Editing a nanobody against YunG

The target is YunG, a bacterial protein, and the sequence used here may cover just one domain of it. The modelled binding site combines a helix near its N-terminus with a later stretch of strand, loop and short helix.

Target sequence: MTTGCPSLTGLYHKLREAWSVETGGKWRPDNPAAGQCSVTALVVQAQLGGEILKTDVNGAWHFYNQVDGRRVDFTMSQFDSPIGYDDQPSNRQEALDDTSMKQYELLLGRIRSG

Starting nanobody (VHH, 121 residues): QVQLVESGGGLVQPGGSLRLSCAASGFMFENKAMNWVRQPPGKGLEWVSDILEFFGLATYVDSVEGRFTIIRDNDKKMVYLQMTSLKTEDTAVYYCAKDLGGRSDPDLAHEGQGTQVTVSS

Residues are numbered sequentially along each chain, not by an antibody scheme. All structures and outcomes are computed rather than measured, with each edit judged by how a prediction model rates the interface.

1. Q: In the starting design, binder Leu52 rests against Thr9 and Tyr12 on the target helix. What does L52H do? A: The design is predicted to bind more weakly, so the start remains the running best. No reliable pose emerges, but a polar imidazole ring may be a poor substitute for leucine's hydrocarbon here.

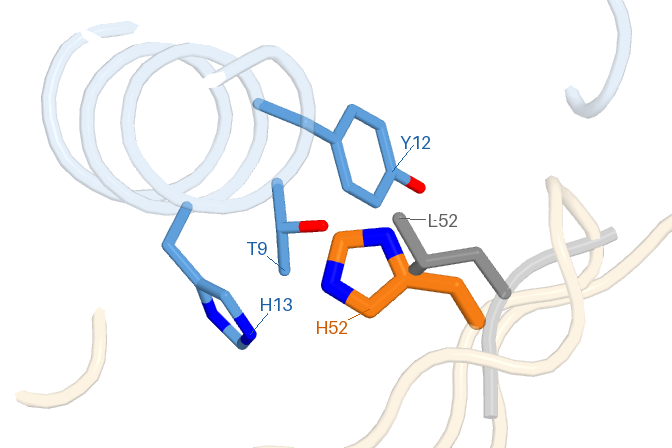
L52H beside target Thr9, Tyr12 and His13, with the old side chain in gray, the new one in orange and target residues in blue. Here and below, any dashes link polar atoms that lie close in one sampled model; only those that persist from model to model count as bonds in the text.

2. Q: Binder Lys32 lies against target Ser77. How does K32L fare? A: It is predicted to bind more tightly and becomes the running best. Leu32 keeps the Ser77 contact, while binder Thr59 loses its contact with target Thr9. Leucine probably offers similar packing without the cost of partly burying a charge.

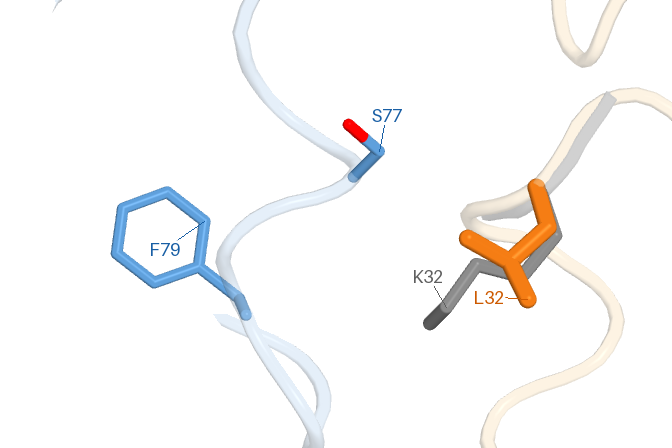
K32L with target Ser77 and Phe79.

3. Q: Binder Asn31 touches target Met76 and hydrogen-bonds to the backbone of target Phe79. What happens with N31L? A: Predicted binding is far weaker than for the running best, and the edit is dropped. The model cannot place this binder with confidence. Leucine is close to asparagine in size but has no side-chain amide, so losing the hydrogen bond is the likely cause.

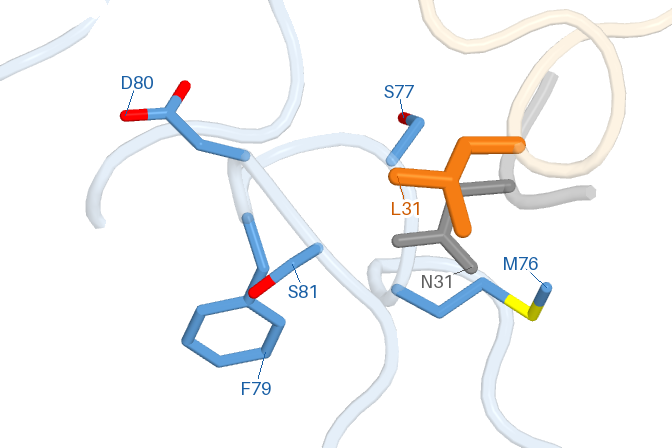
N31L among target Met76, Ser77, Phe79, Asp80 and Ser81.

4. Q: Binder Asp50 forms a hydrogen bond with target His13. What comes of D50N? A: This design is expected to bind more weakly, so Asp50 stays. Asn50 makes no consistent contact with the target. The two side chains have nearly the same shape, which suggests that the histidine prefers a charged carboxylate as its partner.

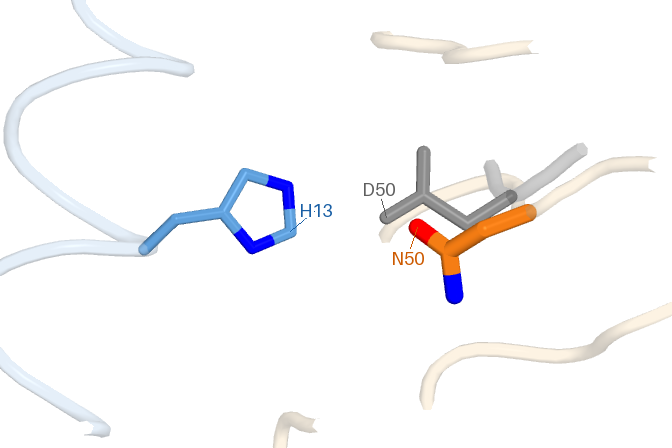
D50N next to target His13.

5. Q: Binder Met28 sits against the target loop at Asp80, Ser81 and Pro82. What is the effect of M28W? A: The variant is predicted to bind much more weakly and is set aside. Its pose is uncertain, though tryptophan's rigid double ring may be too bulky to settle where flexible methionine does.

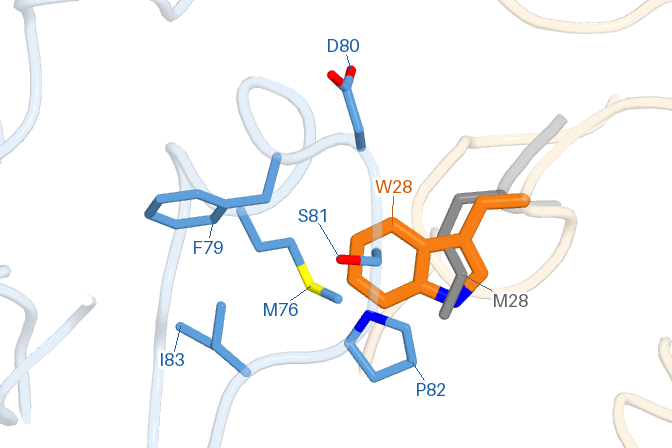
M28W with target Met76 and the stretch from Phe79 to Ile83.

6. Q: N31M replaces the binder asparagine that meets target Met76 and bonds to the Phe79 backbone. How does it compare with the running best? A: It binds far more weakly in the prediction, and Asn31 is kept. There is no dependable pose to inspect. Like leucine, methionine lacks the amide, and its extra flexibility apparently cannot compensate.

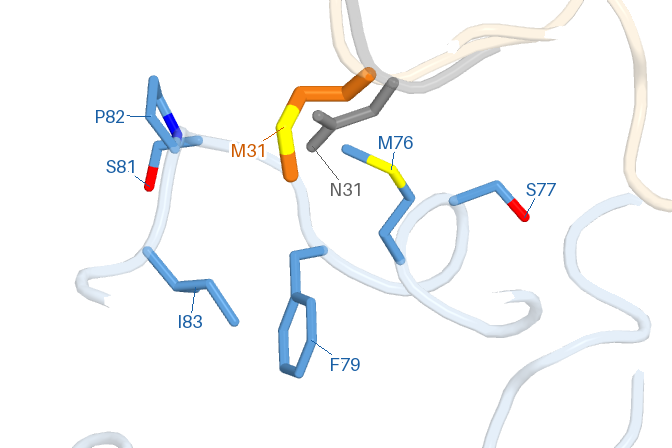
N31M near target Met76, Ser77, Phe79 and Ser81 to Ile83.

7. Q: In the running best, binder Leu52 contacts target Tyr12. What does L52K bring? A: Much weaker predicted binding rules this edit out. The complex is not modelled with confidence, but a plausible problem is that lysine carries a positive charge into a packed spot, not far from target Arg16.

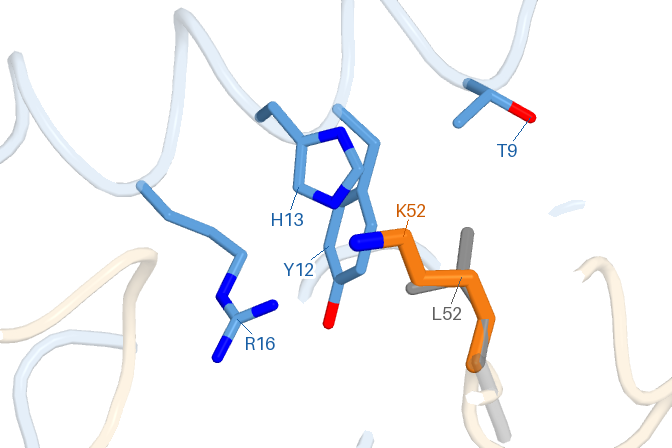
L52K laid onto the earlier design's pose, with target Thr9, Tyr12, His13 and Arg16.

8. Q: Binder Leu32 leans on target Ser77. Where does L32N leave the design? A: It is predicted to bind more weakly, and Leu32 carries on. Asn32 only grazes Ser77. Although it could in principle hydrogen-bond to serine, the nonpolar packing of leucine seems to be worth more here.

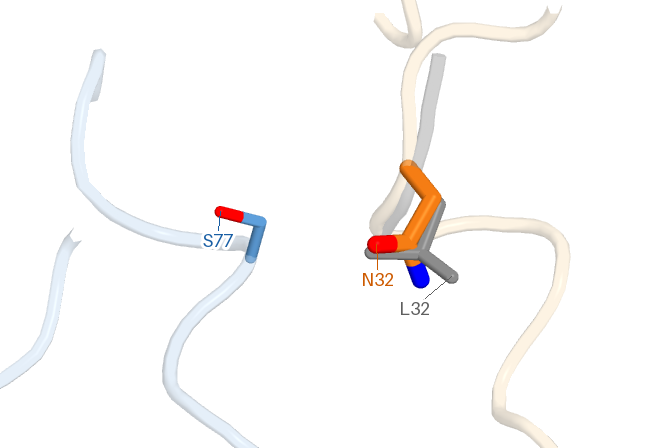
L32N beside target Ser77.

9. Q: M28R changes the binder methionine that lies along target Asp80, Ser81 and Pro82. What follows? A: The design is computed to bind far more weakly, leaving the running best unchanged. Arginine might have paired with Asp80, but no trustworthy pose supports such a salt bridge. Stripping water from its charged tip may cost more than the loop repays.

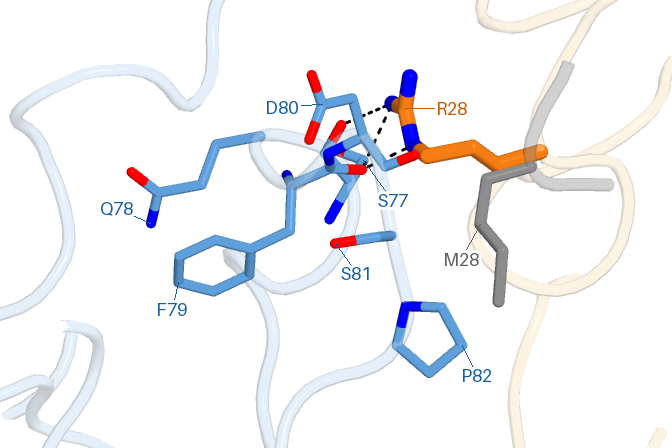
M28R with the target stretch from Ser77 to Pro82.

10. Q: Binder Phe55 nestles against Leu8 of the target helix and Arg70 and Val72 of the target strand. How does F55D turn out? A: Modelled binding is much weaker, so Phe55 is retained. The binder's placement becomes unreliable. Aspartate gives up a broad nonpolar surface, and any attraction to Arg70 probably cannot replace the ring's fit against Leu8 and Val72.

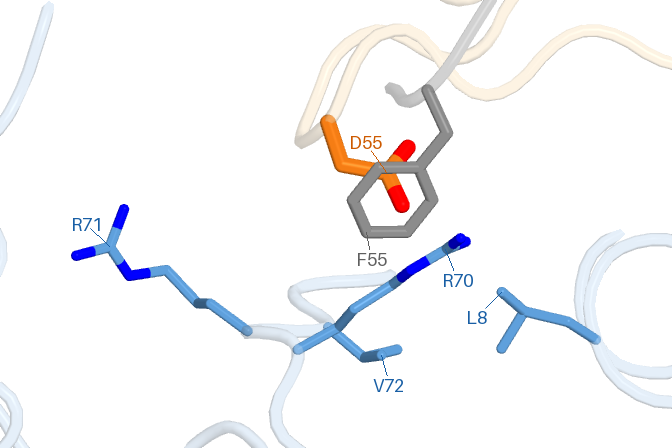
F55D among target Leu8, Arg70, Arg71 and Val72.

11. Q: Binder Leu57 only brushes target Leu8 and Thr9 in the running best. What does L57Q do? A: The design is predicted to bind far more weakly and is not kept. It yields no convincing pose, and such light contacts do not explain so large an effect. Leu57 may help shelter the nonpolar patch around Leu8 or support its own loop.

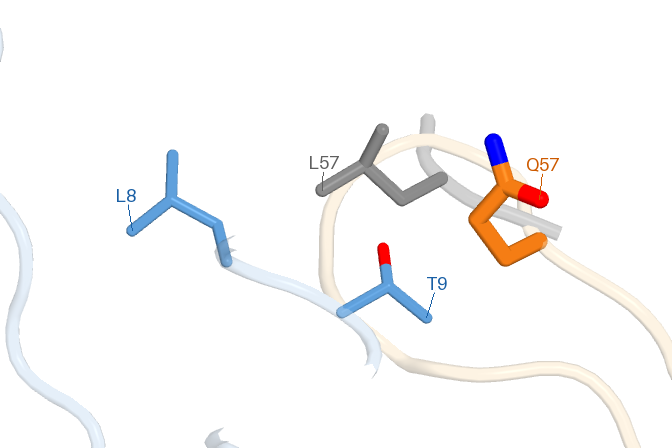
L57Q next to target Leu8 and Thr9.

12. Q: Gly101, in the binder's third binding loop, makes glancing contact with target Arg16 and Pro32. What about G101P? A: Predicted to bind more tightly, this design becomes the running best, carrying K32L+G101P. Pro101 itself just skims Arg16, but its neighbours gain contacts. The backbone of binder Leu100 hydrogen-bonds to target Arg16, and binder Arg103 both touches and hydrogen-bonds to target His13. Proline restricts the backbone, so it may hold the loop in a shape that suits the helix.

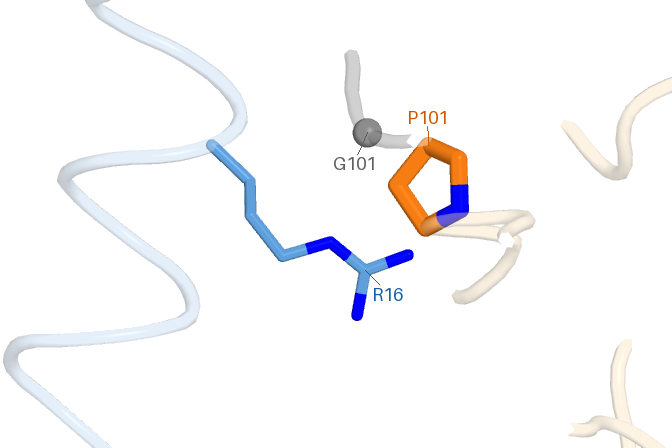
G101P near target Arg16, with the old binder laid onto the new pose.

13. Q: Binder Met28 still rests on target Asp80, Ser81 and Pro82. How does M28K fare? A: It is expected to bind much more weakly than the running best, and methionine stays. No pose is firm enough to read contacts from. Together with arginine, lysine suggests that a positive charge is unwelcome here despite the nearby aspartate.

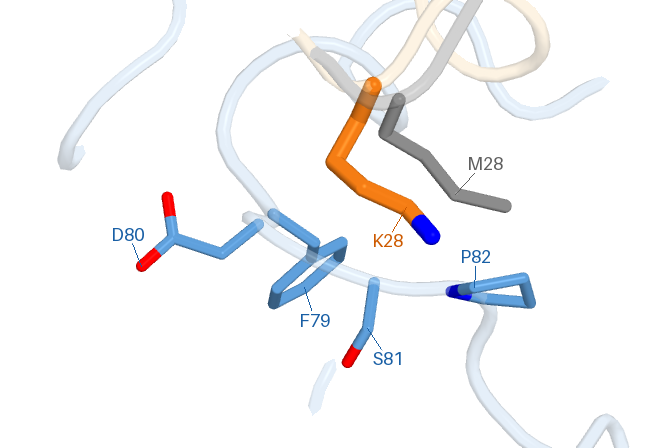
M28K with target Phe79, Asp80, Ser81 and Pro82.

14. Q: Binder Leu52 now touches target Thr9 and Tyr12. What is the result of L52I? A: The design is predicted to bind more tightly, and the edit joins the running best. Ile52 contacts Tyr12 alone, while binder Phe54 gains a contact with target Val72. The hydrogen bonds from binder Leu100 and Arg103 disappear, so they seem dispensable in this design. Isoleucine branches closer to the backbone, which may seat the neighbouring loop more snugly.

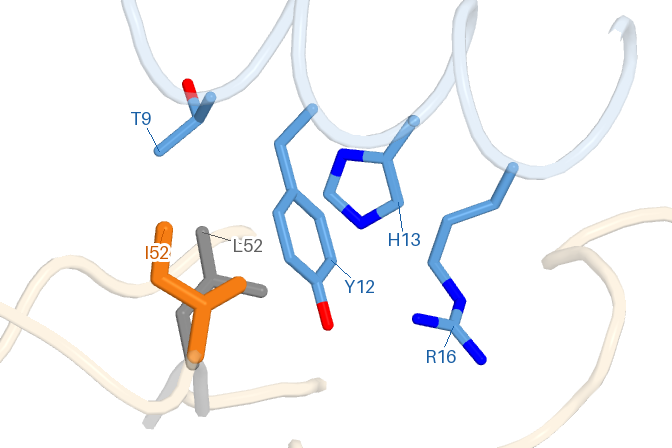
L52I beside target Thr9, Tyr12, His13 and Arg16.

15. Q: With binder Met28 lying against target Asp80, Ser81 and Pro82, what does M28Y change? A: Predicted binding is about the same, and the running best keeps methionine. Tyr28 touches the same loop residues. Its single uncharged ring can apparently fit along this surface in a way that the larger tryptophan cannot.

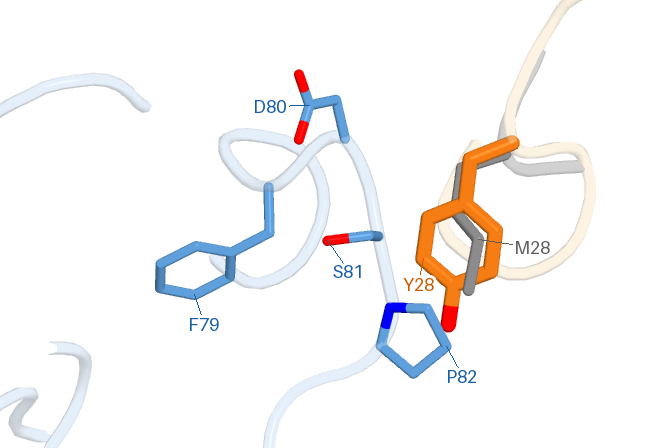
M28Y with target Phe79, Asp80, Ser81 and Pro82.

16. Q: Binder Ile52 presses against target Tyr12. How does I52M compare? A: This variant is predicted to bind more weakly, so Ile52 remains. Met52 reaches both Thr9 and Tyr12 on the target, so the contacts alone do not account for the drop. A compact, branched side chain may simply lose less freedom on binding than a long, flexible one.

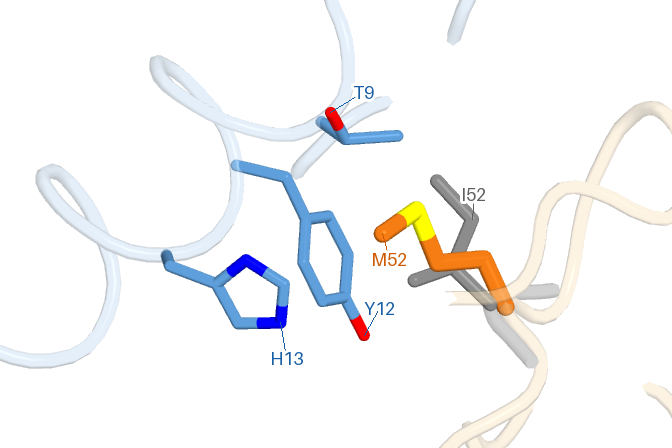
I52M near target Thr9, Tyr12 and His13.

The best design overall is K32L+L52I+G101P. It is predicted to bind far more tightly than the start, and its interface is modelled with confidence.

Final sequence: QVQLVESGGGLVQPGGSLRLSCAASGFMFENLAMNWVRQPPGKGLEWVSDIIEFFGLATYVDSVEGRFTIIRDNDKKMVYLQMTSLKTEDTAVYYCAKDLPGRSDPDLAHEGQGTQVTVSS

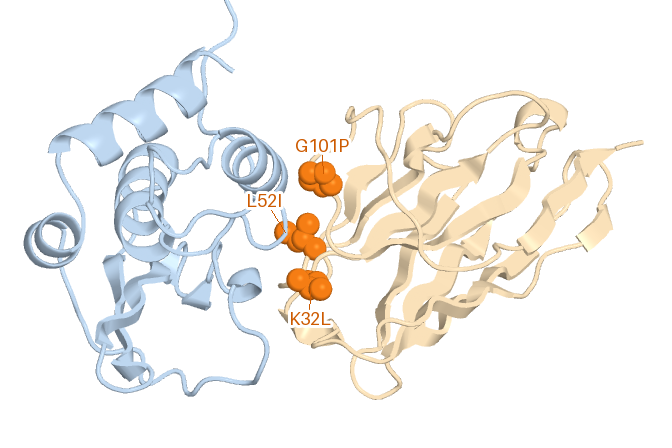
The whole final complex, with the target in pale blue, the binder in pale orange and the side chains changed by K32L+L52I+G101P as orange spheres.

Along YunG's N-terminal helix and the adjoining strand, the predictions favor nonpolar packing flanked by polar partners. Against target Tyr12, binder position 52 does best with a branched hydrocarbon, isoleucine ahead of leucine, and less well with methionine, histidine or especially lysine. Binder Phe55 and Leu57 cover the area around target Leu8, and the polar replacement tried at each is very costly. Binder Asp50 suits target His13 better than its neutral amide does, and proline is preferred to glycine at binder position 101. Binder Glu53 hydrogen-bonds to target Tyr12, binder Phe54 meets target Tyr12, Val72 and Phe74, and binder Asp99 forms a salt bridge with target Arg16, though no edit tests these positions.

Along the target stretch from Met76 to Pro82, the predictions favor keeping binder Asn31 for its hydrogen bond to the target backbone, and avoiding nonpolar substitutes there. Next door, binder position 32 prefers leucine to lysine or asparagine. Binder position 28 calls for an uncharged side chain that fits the loop, such as methionine or tyrosine, with tryptophan and positive charges best avoided.